# Designing a nanobody against a Natrinema output domain protein

The target is a halobacterial output domain-containing protein from Natrinema, possibly just one domain of it.

Target sequence: MTGNDSSSTTNSRDDDSAGGFYTVHCDWNSTDSPSSAVVRAVADVTGRDVTAIQPLYEAIDPDALDRFLTHGKASARPRMLSFRFEHCDVTVDAEGRIDIKRLE

Starting nanobody: EVQLVESGGGVVQPGGSLRLSCAASGSISRILGMAWYRQAPGKQRELVALILSKGGTDSADSVKGRFTISRVNAKDTVYLQMNSLRPEDTALYYCYMRQLGDGDPVDYWGQGTLVTVSS

Numbering runs sequentially along each chain, without an antibody scheme. The site combines helical residues (including Glu58, Asp63, Ala64, Arg67 and Phe68), loop residues (including Ile60, Asp61, His71, Arg77 and Arg79) and a strand from Met80 to Phe83. Every structure and binding outcome here is a prediction, and nothing has been measured.

Each round modifies the running best, and its replacements carry forward only if the variant becomes the new running best.

## CDR2 and CDR3 along the strand and helices

Q: In round 1, what happens with G56K in CDR2 and L100H in CDR3?

A: The pair is predicted to be severely damaging. The binder's Gly56 grazes target Ile60 and Leu81 to Phe83, and its Leu100 rests against target Arg67. The variant cannot be placed confidently. Lysine may crowd the strand, but neither replacement can be blamed separately.

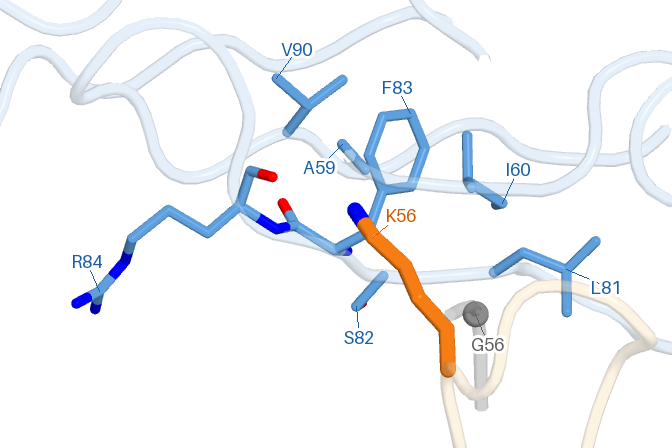
G56K laid onto the earlier pose near target Ile60 and Leu81 to Arg84, with the old side chain gray, the new one orange and target residues blue. Each close-up shows one of several predicted models, with close polar atoms joined by dashes; some don't hold up in repeat predictions, and the text doesn't count them.

Q: Round 2 makes R98F in CDR3. How does it fare?

A: It is a better predicted binder and becomes the running best. Arginine hydrogen-bonds to the backbone of target Arg67 and His71 and touches Phe68, whereas phenylalanine lies against Arg67 and Phe68. Binder Asp58 gains a salt bridge to target Arg77, while binder Tyr37, Leu50 and Leu52 each give up a contact. An uncharged ring plausibly suits this aromatic, positively charged patch.

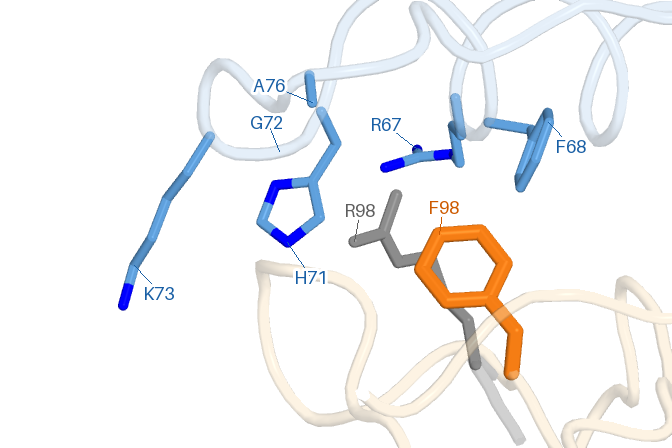
R98F beside target Arg67, Phe68 and His71.

Q: What does G55D, in CDR2, do in round 3?

A: It scores far below the running best in the prediction. Glycine only brushes target Ala59 and Ile60, yet with aspartate no reliable pose emerges. Glycine permits backbone angles that other residues resist, and this loop may need them.

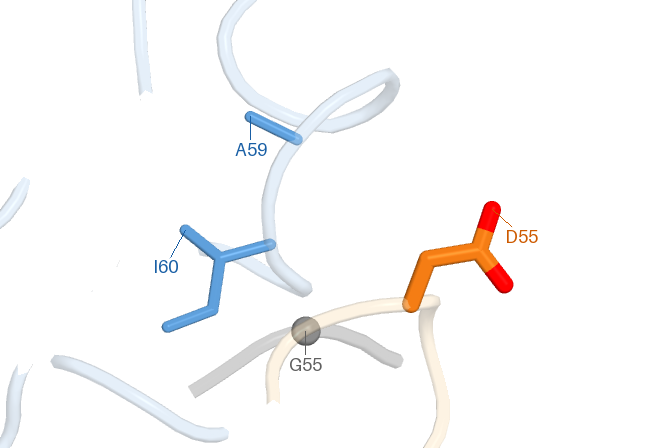
G55D near target Ala59 and Ile60.

Q: How does an aromatic residue, G55F, fare there in round 4?

A: It is computed to be unfavorable. The ring makes fuller contact than glycine, covering target Glu58, Ala59 and Ile60, but the binder shifts. Its Asp107 gains a hydrogen bond to target His71, while its Lys54 leaves target Glu58, its Thr57 loses backbone pairing with target Ser82, and the salt bridge to target Arg77 breaks. The added contact apparently costs more than it returns.

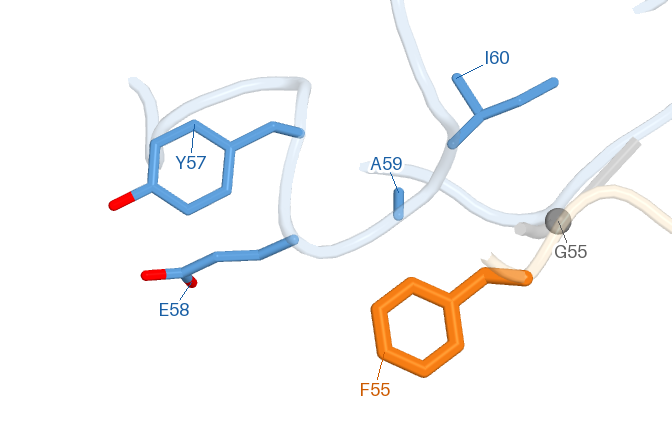
G55F with target Tyr57 to Ile60.

## CDR3 near the target's His71

Q: What follows from P105K in round 5?

A: It is predicted to be tolerated, without displacing the running best. Proline leans on target Arg67 and His71, while lysine finds no lasting partner. Binder Leu100 also leaves Arg67, but binder Leu32 and Leu50 pick up target Asp63 and Leu81, respectively, which may compensate.

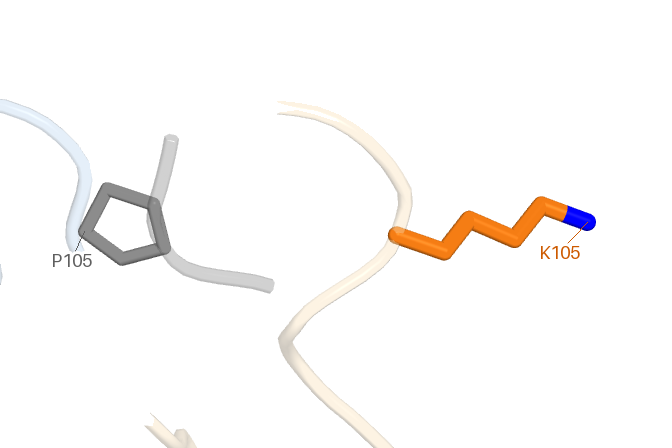
P105K, with the old binder laid onto the new pose and no target residue close enough to draw.

Q: And from its neighbor, D104I, in round 6?

A: Predicted binding is essentially unchanged, so the running best stands. Aspartate scarcely reaches target His71, and isoleucine holds no consistent contact, suggesting a peripheral position. Binder Ser53 loses its hydrogen bond to target Asp61 at no evident cost.

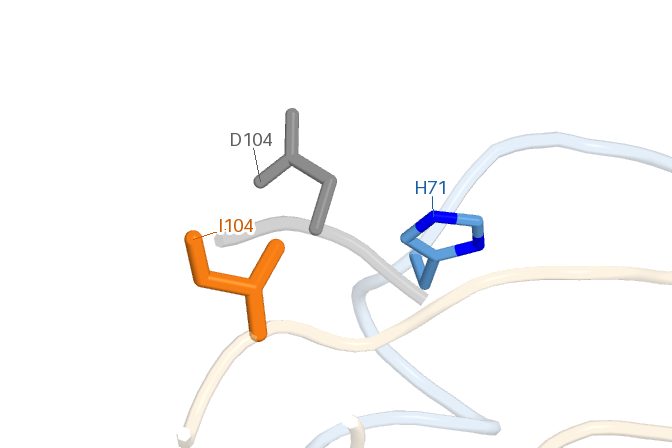
D104I near target His71.

## CDR2 beside the target's Tyr57 to Asp61

Q: Round 7 brings K54F. What is the effect?

A: The variant is a much poorer predicted binder. Lysine hydrogen-bonds to the backbone of target Tyr57, lies along Glu58 and pairs backbone to backbone with Asp61. Phenylalanine yields no trustworthy pose, perhaps because this acidic stretch needs a long, positive side chain.

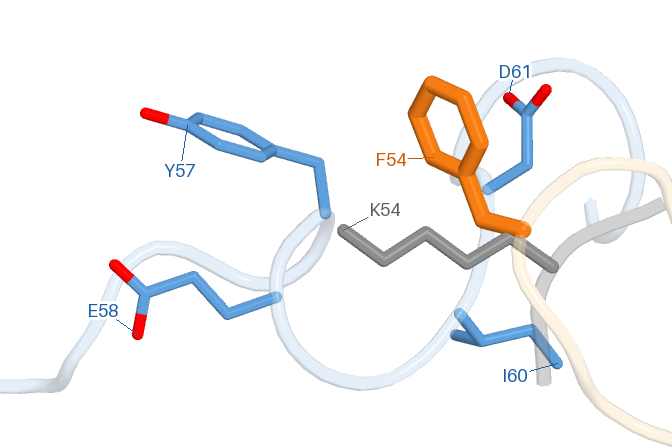
K54F among target Tyr57, Glu58, Ile60 and Asp61.

Q: What about a polar residue, K54N, in round 8?

A: This too is computed to be strongly unfavorable. Lysine's hold on target Tyr57, Glu58 and Asp61 again gives way to an uncertain pose. Asparagine can donate hydrogen bonds but is short and neutral, so reach, charge or both probably matter.

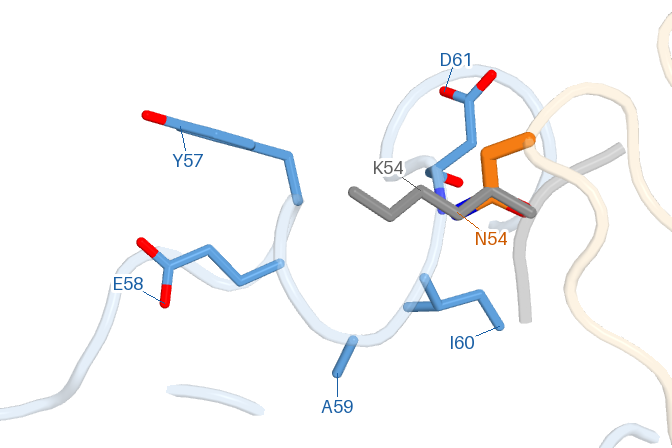
K54N beside target Tyr57 to Asp61.

Q: In round 9, what does a single methyl group do, as G55A?

A: It is predicted to be heavily damaging. Alanine skims target Ala59 and Ile60 just as glycine does, but binder Lys54 loses its hydrogen bond to the backbone of target Tyr57. Since alanine fares worse than phenylalanine, bulk alone is a poor explanation, and loop geometry seems likelier.

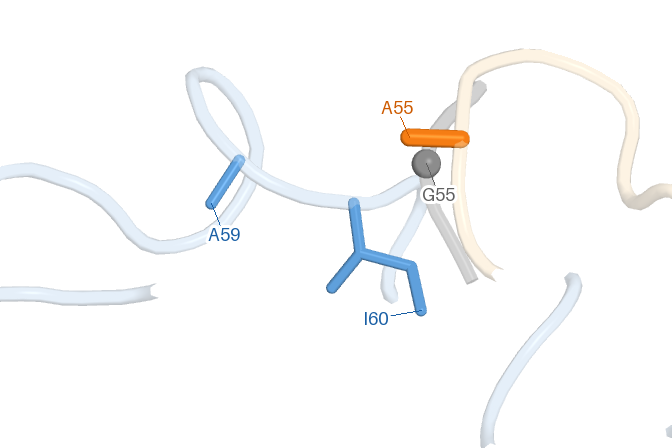
G55A next to target Ala59 and Ile60.

## The three CDRs around the target's Arg67 and strand

Q: Round 10 combines L32I in CDR1 with T57L in CDR2. What results?

A: Predicted binding falls far below the running best. Isoleucine keeps leucine's contacts with target Ala64 and Arg67, and the new Leu57 keeps threonine's backbone bond to target Ser82. The contacts do not explain the drop, and neither replacement is tested alone.

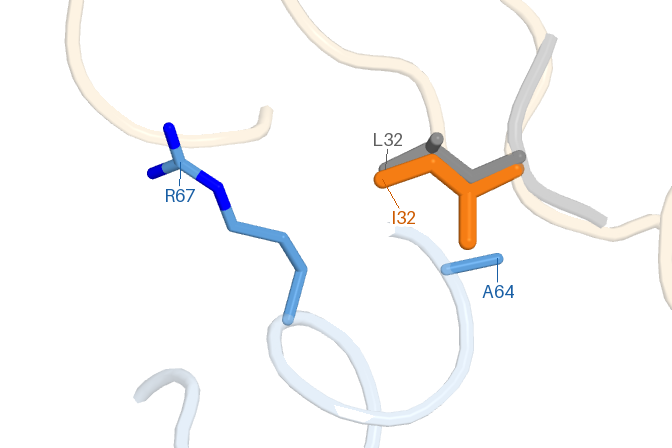
L32I against target Ala64 and Arg67.

Q: What comes of L100W, in CDR3, in round 11?

A: It is predicted to be tolerated but is not kept. Tryptophan rests on target Arg67 as leucine does, while binder Leu32 loses contact with that arginine and binder Ser53 loses its bond to target Asp61. The larger surface seems to bring no net gain.

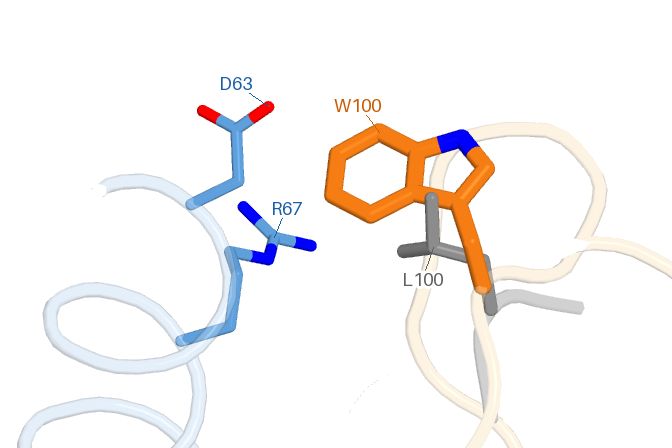
L100W near target Asp63 and Arg67.

Q: How does P105F, also in CDR3, perform in round 12?

A: It is predicted to be advantageous and joins R98F in the running best. Phenylalanine retains proline's contacts with target Arg67 and His71 and extends to Gly72, although binder Ser53 lets go of target Asp61. A broad ring probably covers this surface better than proline or the flexible lysine.

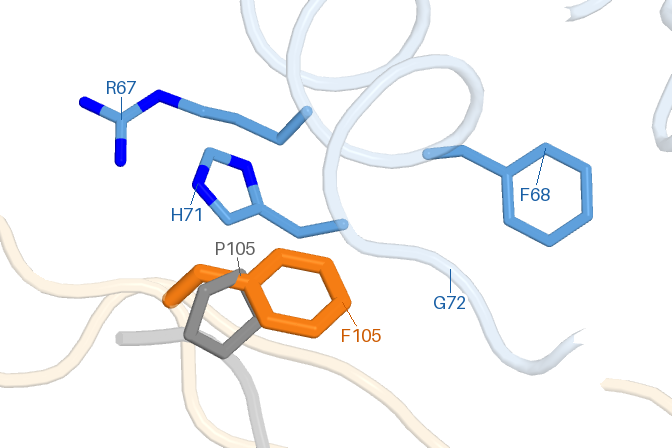
P105F with target Arg67, Phe68, His71 and Gly72.

Q: Round 13 makes S59Y in CDR2. Where does that leave the design?

A: It is a poorer predicted binder. Serine has only a glancing contact with target Arg77, whereas the tyrosine residue hydrogen-bonds to it through its own backbone. That added bond leaves the decline unexplained.

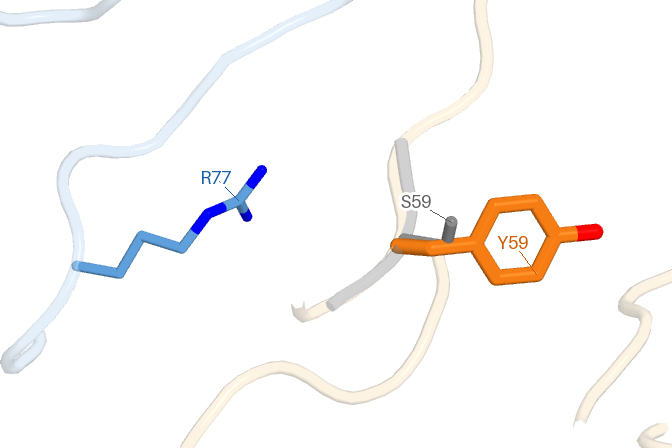
S59Y beside target Arg77.

Q: What happens in round 14, with L32Y in CDR1 and D107E in CDR3?

A: The pair is computed to be favorable, and both enter the running best. Tyrosine keeps leucine's contacts with target Ala64 and Arg67, extends to Asp63, and hydrogen-bonds to Asp63 and Arg67. Aspartate's salt bridge to target Lys73 gives way to a glutamate bridge to Arg79 and a hydrogen bond to His71.

Binder Tyr96 trades target Lys73 for a hydrogen bond to Arg79, binder Phe105 reaches target Phe68, and binder Gly103 loses a backbone bond to target Arg67. Tyrosine's hydroxyl and glutamate's longer reach could each suit these charged surroundings, but the credit cannot be divided.

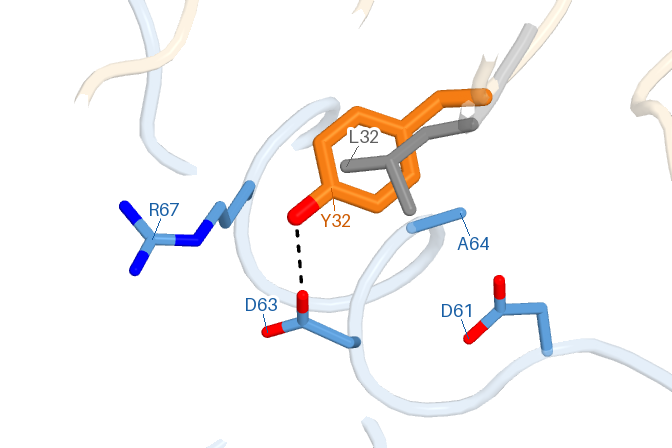
L32Y among target Asp61, Asp63, Ala64 and Arg67.

Q: What does L50Y, in CDR2, do in round 15?

A: The prediction scores it far below the running best. Leucine sits against target Phe68, and tyrosine adds contact with Leu81 and a hydrogen bond to the Ser82 backbone. The binder moves, however: its Thr57 loses backbone pairing with target Ser82, and its Tyr32 loses the hydrogen bonds to target Asp63 and Arg67. The larger ring may wedge it out of position.

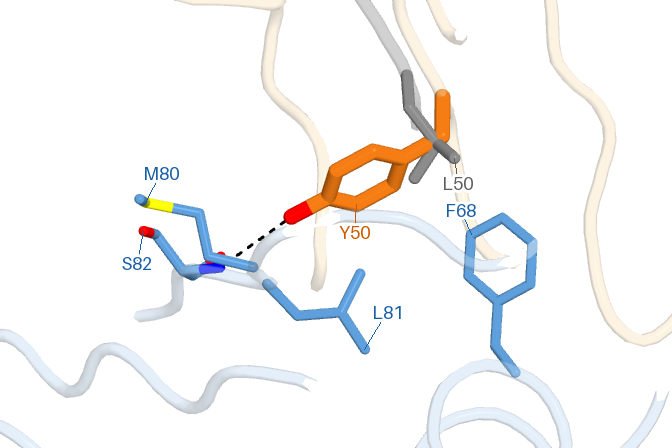
L50Y with target Phe68 and Met80 to Ser82.

Q: Round 16 puts G55L into CDR2. What is the outcome?

A: It is predicted to be very damaging. Glycine's light touch on target Ala59 and Ile60 is replaced by a complex that cannot be modelled confidently. With aspartate, phenylalanine, alanine and leucine all unfavorable, the likeliest common cause is the loss of glycine's backbone freedom.

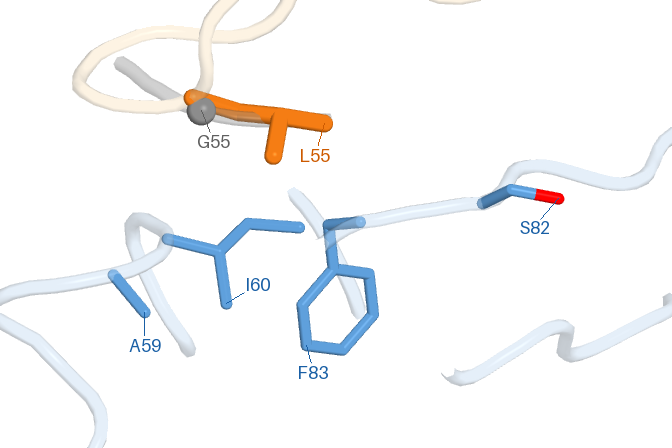
G55L near target Ala59, Ile60, Ser82 and Phe83.

## What the target wants from a binder

The best design overall comes from round 14 and carries L32Y, R98F, P105F and D107E. It is a far better predicted binder than the starting nanobody, with a confidently modelled interface.

Final nanobody: EVQLVESGGGVVQPGGSLRLSCAASGSISRIYGMAWYRQAPGKQRELVALILSKGGTDSADSVKGRFTISRVNAKDTVYLQMNSLRPEDTALYYCYMFQLGDGDFVEYWGQGTLVTVSS

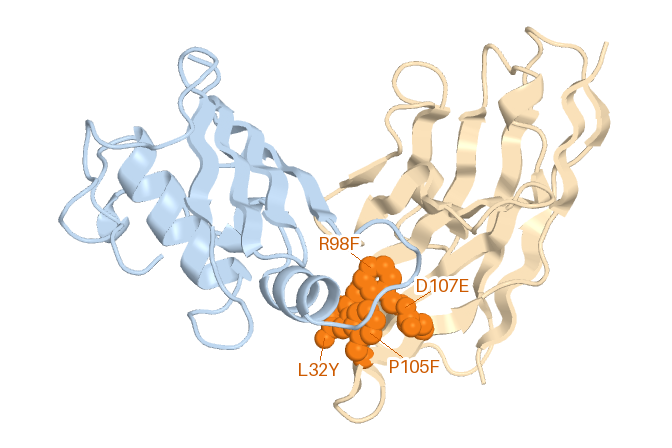
The whole final complex, with the target pale blue, the binder pale orange and the side chains that differ from the start as orange spheres.

The predictions favor aromatic rings at binder positions 98 and 105, over the target surface formed by Arg67, Phe68 and His71. They also favor, as a pair, binder Tyr32 bonding to target Asp63 and Arg67, and binder Glu107 reaching target His71 and Arg79.

In CDR2, they favor the starting residues: a long, positive Lys54 beside target Glu58, glycine at 55, and a nonpolar Leu50 against target Phe68. The modelled interface also rests on binder Leu52 against target Ile60, Ala64 and Leu81, binder Thr57 pairing with the target's Ser82 backbone, and binder Asp58 bridging to target Arg77. Binder positions 100 and 104 appear more forgiving.

The changes to avoid, by these predictions, are a side chain at binder position 55, a neutral residue at 54, tyrosine at 50 or 59, and the pairs G56K with L100H and L32I with T57L. Extra contact is not expected to help when it pulls CDR2 off the target's strand.